User: The target is Helicobacter PurS, a phosphoribosylformylglycinamidine synthase subunit: MQVKAIVSLKDGVLDPQAKAIYHALHSCGFSMLKDIKLAREITLELDTDDEATALRIVDEMCKELLANLVIEDYRVQRP

The starting antibody Fv is: VH: QVQLQESGPGLVKPSETLSLTCTVSGGPILSSDYDLGWIRQPPGKGLEWIGSIDYEEFAYYNPSLKSRVTISVDTSKNQFSLKMNSMTAADTAVYYCARLDEEPIDGTGTGYLLRPVYWGQGTLVTVSS VL: QSALTQPPSVSGAPGQRVAISCTGSSANSGSRIYVHWYQQLPRTAPKLLIYGNSNRPSGVPDRFSGSQSGTSASLVITGLQPEDEADYFCQSVKGGSGRLVFGTGTKVTVL

The two are predicted to dock like this:
Amino acid sequence: MQVKAIVSLKDGVLDPQAKAIYHALHSCGFSMLKDIKLAREITLELDTDDEATALRIVDEMCKELLANLVIEDYRVQRP
Amino acid sequence: QVQLQESGPGLVKPSETLSLTCTVSGGPILSSDYDLGWIRQPPGKGLEWIGSIDYEEFAYYNPSLKSRVTISVDTSKNQFSLKMNSMTAADTAVYYCARLDEEPIDGTGTGYLLRPVYWGQGTLVTVSS
Amino acid sequence: QSALTQPPSVSGAPGQRVAISCTGSSANSGSRIYVHWYQQLPRTAPKLLIYGNSNRPSGVPDRFSGSQSGTSASLVITGLQPEDEADYFCQSVKGGSGRLVFGTGTKVTVL
């Protein structure tokens, strides 16, 4: 069963990579760009057929390792 | 010790351009450790970020004001400036310059805090005939 | 316009506890936010009071504290003093471009 976790920085945390991309896109002439936010999508293949179990395990994986909960939020998407 | 001081006209006519300068003392004007910003406060109201400029002299603007705002730095005078075109009565406010310090949250380099730490005393700009 | 909502006013007698909320929207429901707090005395510039939700700069009395839960942050003043009568603003950062967003402001009145 495939489950996705979306990880991004919390509100109020400035992302140096996003800031650099924003600056670069404006320098390339994309002046209509108001803002940018980055996230990473983590796709997980799990050896289970039970959706509730898969979602719980991925949530645990995020809390333990996949997200740095000091500075990041995450969201687990259903298959 | 870092000090910031605004200078410029206190009265601007409608449709004309506001020009303000902030003089920075007690430290270099450009550093990768902070940005320089302009923030305003209409009388009796809240604070509004106008824009900021970083150590590469790239400016970031409030999208609602972007079309009429320019921020620049003069490193030879240790000053940075605000120019705002097409002033209206709604632009009457106290204008502050500020130094926006960066701080890594936990030493990872993944993300950082950005907040105004040093403020000028503010200058009232009135838009009136 | 501010994306951060604060109560317009709070009041307390000297020695009492007051709390000021700062509520923002987040792209993710239930997300923690990072906010900073400023005290603005009459006719003066704002002064940084608390940063990163709960860190108190040198020189700020320990009766000022900050916390965060969900999409909301809180500034607490214990042992309320007459000199604490001021406006208080929260502030955060939005987006990759580093847009500063200020709260709507709260007037603290000491009775």

Where do they meet?

Model: The site spans the target's K10–D15 loop, a helix bearing K19, Y22 and H23, the K34–K37 stretch, and V70–D73. Binder residues carry HC (heavy chain) or LC (light chain), numbered sequentially along each chain; unprefixed residues are the target's. All structures and binding effects here are computed predictions, not measurements.

User: LC I33 rests against D11, and LC V93 touches G12 and pairs with its backbone. What's the likely effect of LC I33F + LC V93R?

Model: Likely a loss in binding, so the start remains the running best. Both positions keep their contacts and the arginine reaches L14, but HC E102 loses its K19 salt bridge. Neither replacement can be blamed individually.

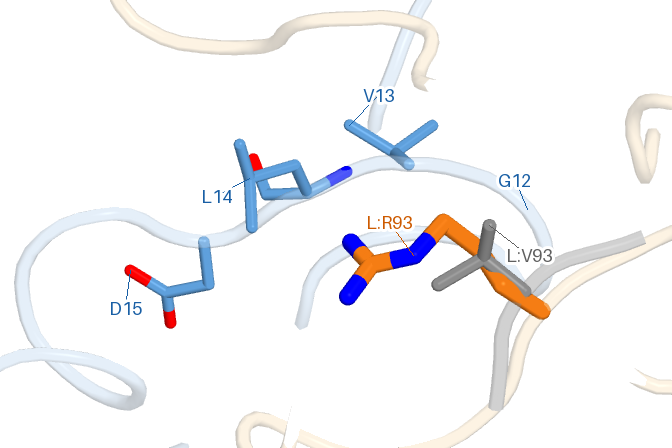
LC V93R beside G12, V13 and L14, with the old side chain gray, the new one orange and target residues blue. Each close-up shows one of several predicted models, with close polar atoms joined by dashes; the discussion ignores those that don't recur across predictions.

User: HC T110 touches I71, and LC R32 lies against the similarly charged K10. Does HC T110R + LC R32S improve binding, or is it a liability?

Model: It improves predicted binding, and both carry forward. LC S32 hydrogen-bonds to D73 and the D11 backbone, while HC R110 sits near the positive R40. The serine's bonds and reduced repulsion from K10 may explain the gain, though this round doesn't separate the replacements.

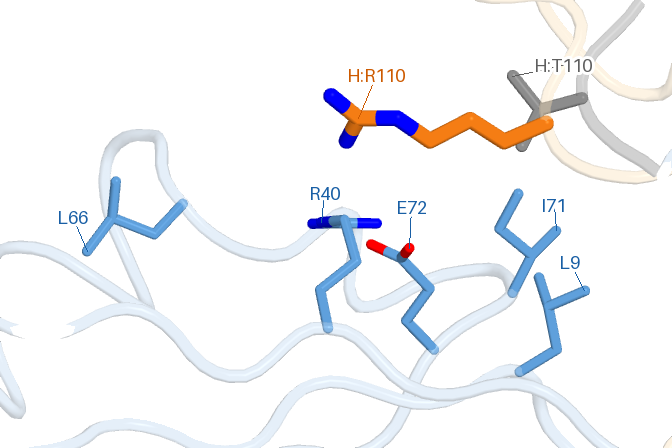
HC T110R near R40, I71 and E72.

User: HC L114 contacts L14, and the LC G96 backbone hydrogen-bonds to D35. Does HC L114Y + LC G96N bind more tightly or more loosely than the running best?

Model: Neither; it is expected to bind about as well, and isn't kept. The tyrosine still meets L14, and the asparagine bonds to K37 and the K10, V13 and D15 backbones. LC S97 leaves Y22, perhaps offsetting those additions.

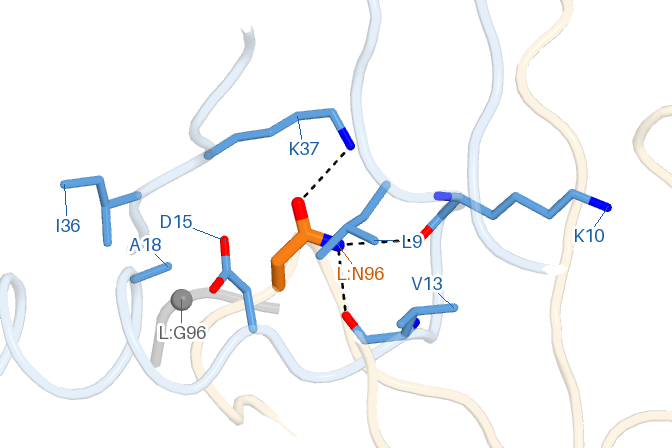
LC G96N among K10, V13, D15 and K37.

User: LC I33 now only grazes K10 and D11, and LC G96 has its backbone bond to D35. Is binding better with LC I33E + LC G96S?

Model: No, it is modelled as about the same, so neither stays. The serine touches A18 and bonds to the I36 backbone, but the glutamate puts negative charge beside D11. These effects may cancel.

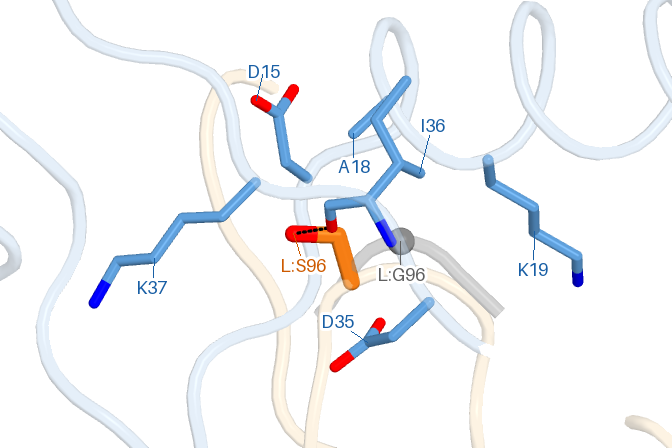
LC G96S near A18, D35 and I36.

User: LC G95 pairs backbones with D15. True or false: compared with the running best, LC G95S changes binding very little.

Model: False; predicted binding improves, and the serine is kept. It retains the D15 pairing and adds a hydrogen bond to the I36 backbone, while LC V93 gains contact with L14. A small hydroxyl side chain probably helps by bridging two target loops.

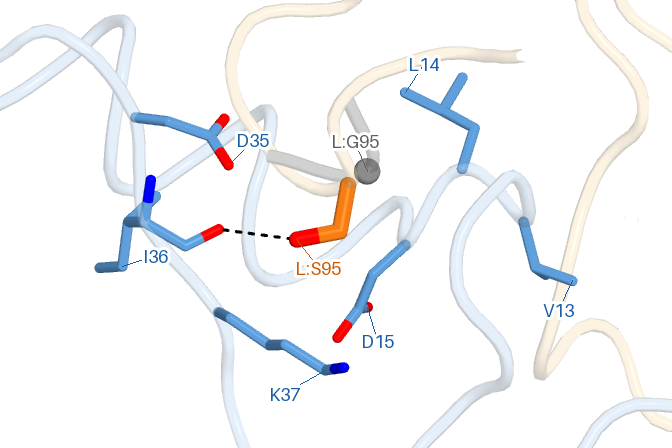
LC G95S with D15, D35 and I36.

User: LC S95 makes that bridge, and LC S97 lies against Y22 and D35, hydrogen-bonding to the latter. What's the likely effect of LC S95L + LC S97Y?

Model: Likely a large loss in binding, so both serines stay. The leucine loses the D15 and I36 bonds. The tyrosine touches K19 and bonds to the K34 backbone, but no longer bonds to D35. Bulk seems a poor substitute for this polar network.

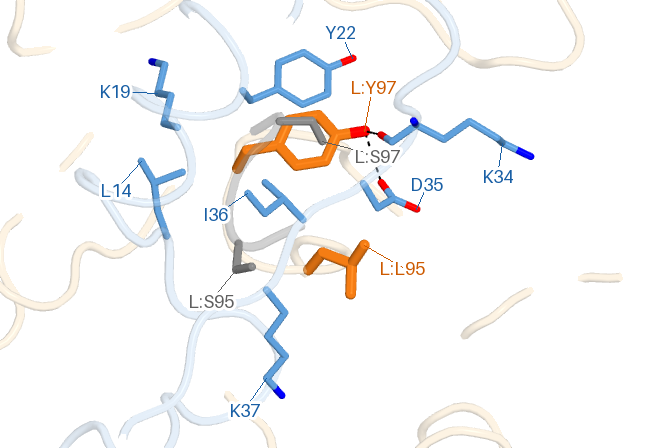
LC S95L + LC S97Y near K19, Y22, K34, D35 and I36.

User: HC Y60 contacts K19 and Y22, while HC Y112 touches L14 and P16 and pairs with the L14 backbone. Is HC Y60L + HC Y112F an improvement or a liability?

Model: Neither; it's predicted to be neutral and is set aside. The leucine keeps Y22 but not K19. The phenylalanine preserves its position's contacts, suggesting that the hydroxyl there contributes little.

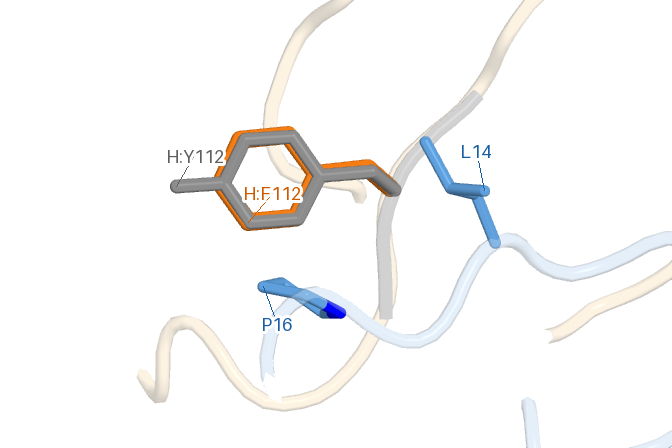
HC Y112F beside L14 and P16.

User: LC S92 brushes G12, and the LC G96 backbone now bonds to both D35 and I36. Does LC S92G + LC G96Q bind more tightly or more loosely?

Model: Far more loosely in the prediction, so it is dropped. The new glycine has no lasting target contact. The glutamine touches A18 and I36 without the backbone bonds, and LC S95 also loses its I36 bond. Either replacement could be reshaping the loop.

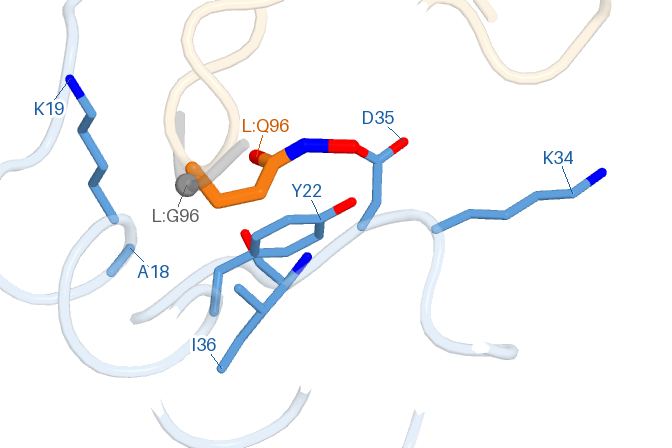
LC G96Q near A18, D35 and I36.

User: HC I105 sits on V13 and I71, and HC R110, still near R40, now forms a salt bridge with E72. Is binding better with HC I105V + HC R110L?

Model: No, computed binding is about the same, and the running best stands. The valine keeps both contacts and the leucine meets I71, while several HC contacts with L14 disappear. Nonpolar packing and less repulsion may compensate for the lost contacts and salt bridge.

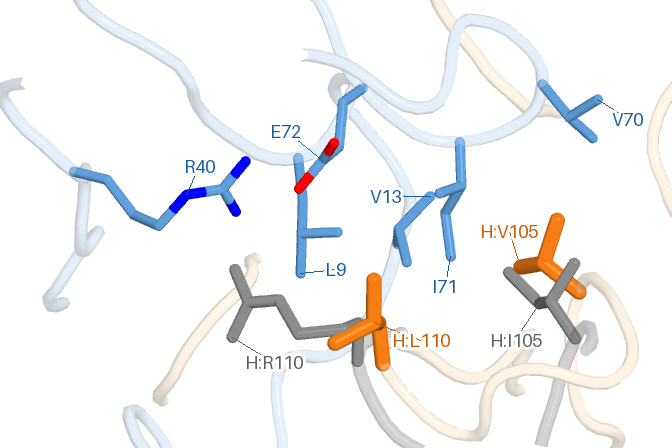
HC I105V + HC R110L around V13, R40, I71 and E72.

User: HC E102 touches L14 and forms a salt bridge with K19; LC S97 engages Y22 and D35. True or false: HC E102D + LC S97T changes binding very little.

Model: True, as predicted here, and neither is adopted. The shorter aspartate loses K19, while the threonine retains Y22 and a D35 hydrogen bond, although neighboring loop bonds lapse. That salt bridge may be dispensable.

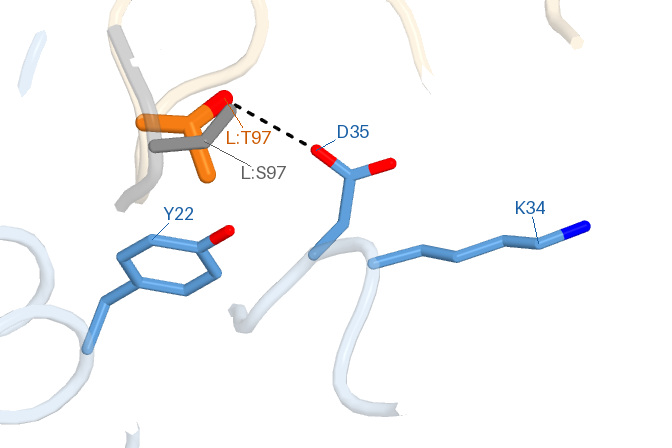
LC S97T with Y22, K34 and D35.

User: LC S26 has no consistent target contact, and LC S97 holds Y22 and D35. What's the likely effect of LC S26W + LC S97R?

Model: Likely a large loss, so both are discarded. The tryptophan only skims D11. The arginine bonds to Y22 and K34 and forms a salt bridge with D35, but loses the backbone bond to D35. Meanwhile, K19 switches partners from HC D35 to HC D54. As with tyrosine, size at LC 97 may be the problem, but neither round isolates it.

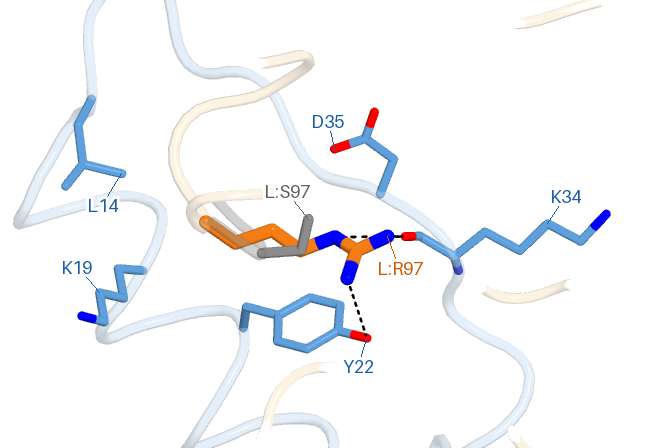
LC S97R near Y22, K34 and D35.

User: LC K94 leans on D35. Does LC K94R improve binding, or is it a liability?

Model: Neither; the modelled effect is neutral, and lysine stays. Arginine adds a salt bridge with D35, whose benefit may be spent on stripping water from the charges.

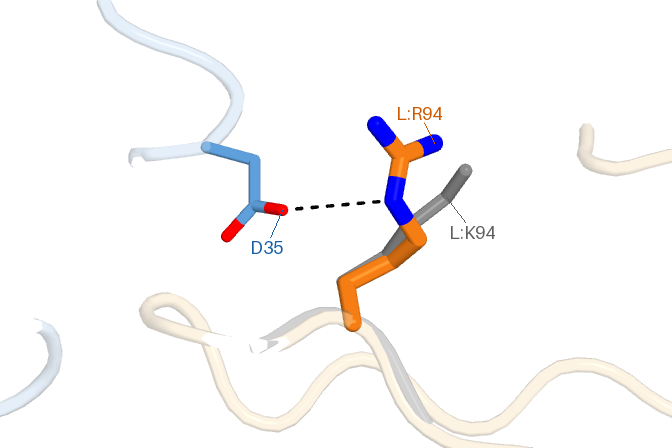
LC K94R beside D35.

User: HC E102 still contacts L14 and K19, while LC S29 has no regular target partner. Does HC E102L + LC S29A bind more tightly or more loosely?

Model: More tightly, by prediction, and both join the running best. The leucine gives up the salt bridge and just grazes L14, and the alanine gains no partner. Elsewhere, LC I33 settles against D11 and LC Y34 bonds to the V70 backbone, while some contacts with K10, G12 and L14 go. The same two gains appear in neutral rounds, so the contacts don't explain this result well.

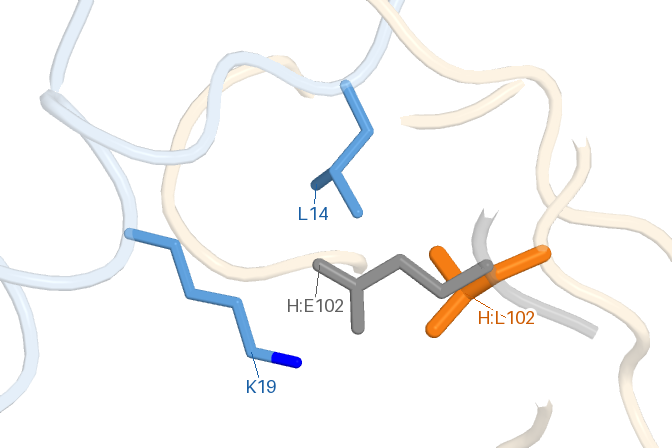
HC E102L near L14 and K19.

User: In this running best, LC K94 still rests on D35. Is binding better with LC K94R?

Model: No, it is predicted to be worse, so lysine remains. The D35 salt bridge forms again, but the previous round's contact shifts at D11, V70, K10, G12 and L14 all reverse. The effect of this replacement apparently depends on the surrounding sequence.

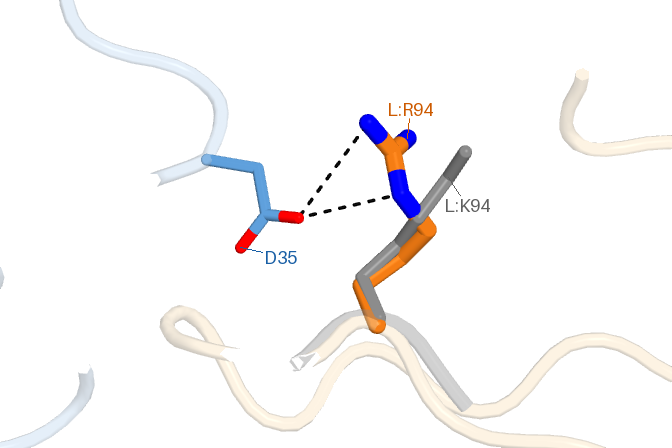
LC K94R with D35.

User: HC E57 makes no stable target contact, and LC K94 touches D35. True or false: HC E57G + LC K94R changes binding very little.

Model: False; expected binding deteriorates, and neither is kept. The glycine gains no contact, and the salt bridge and other shifts match LC K94R alone, making the arginine the likelier cause.

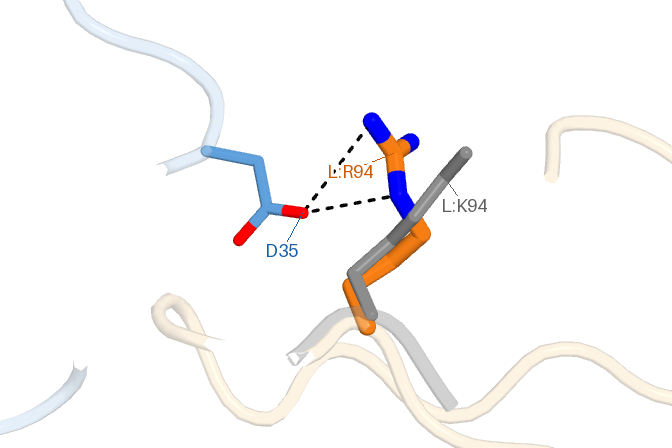
LC K94R next to D35.

User: Which design is best overall?

Model: The one carrying HC E102L + HC T110R + LC S29A + LC R32S + LC G95S, predicted to bind far better than the start: VH: QVQLQESGPGLVKPSETLSLTCTVSGGPILSSDYDLGWIRQPPGKGLEWIGSIDYEEFAYYNPSLKSRVTISVDTSKNQFSLKMNSMTAADTAVYYCARLDLEPIDGTGRGYLLRPVYWGQGTLVTVSS VL: QSALTQPPSVSGAPGQRVAISCTGSSANAGSSIYVHWYQQLPRTAPKLLIYGNSNRPSGVPDRFSGSQSGTSASLVITGLQPEDEADYFCQSVKSGSGRLVFGTGTKVTVL

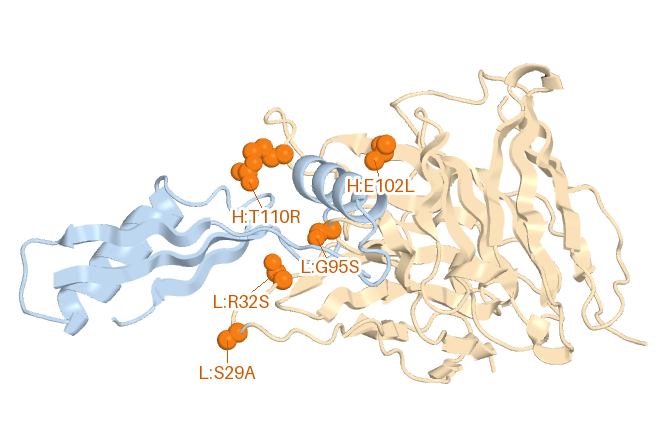
The final complex, with the target pale blue, the binder pale orange and side chains that differ from the start as orange spheres.

User: What does this target want from a binder?

Model: The predictions favor small residues in the third LC binding loop: LC S95, LC G96 and LC S97 hydrogen-bond with D15, D35 and I36. Serine at LC 95 is the only gain isolated by a single replacement. They also favor designs with a small polar residue at LC 32, bonding to D11 and D73, over one that puts positive charge beside K10.

Nonpolar and aromatic side chains supply the packing: HC I105 on V13 and I71, HC Y112 on P16, HC L114 on L14, HC F58 and HC Y60 along the helix, and LC Y34 on K10 and V13. The acidic HC D35 and HC D54 pair with K19, and HC 102 apparently needs no charge.

The predictions argue against bulky replacements at LC 95–97, present in every large loss though always with a second change, and against arginine at LC 94. Preserving that loop's hydrogen bonds appears to matter more than adding salt bridges.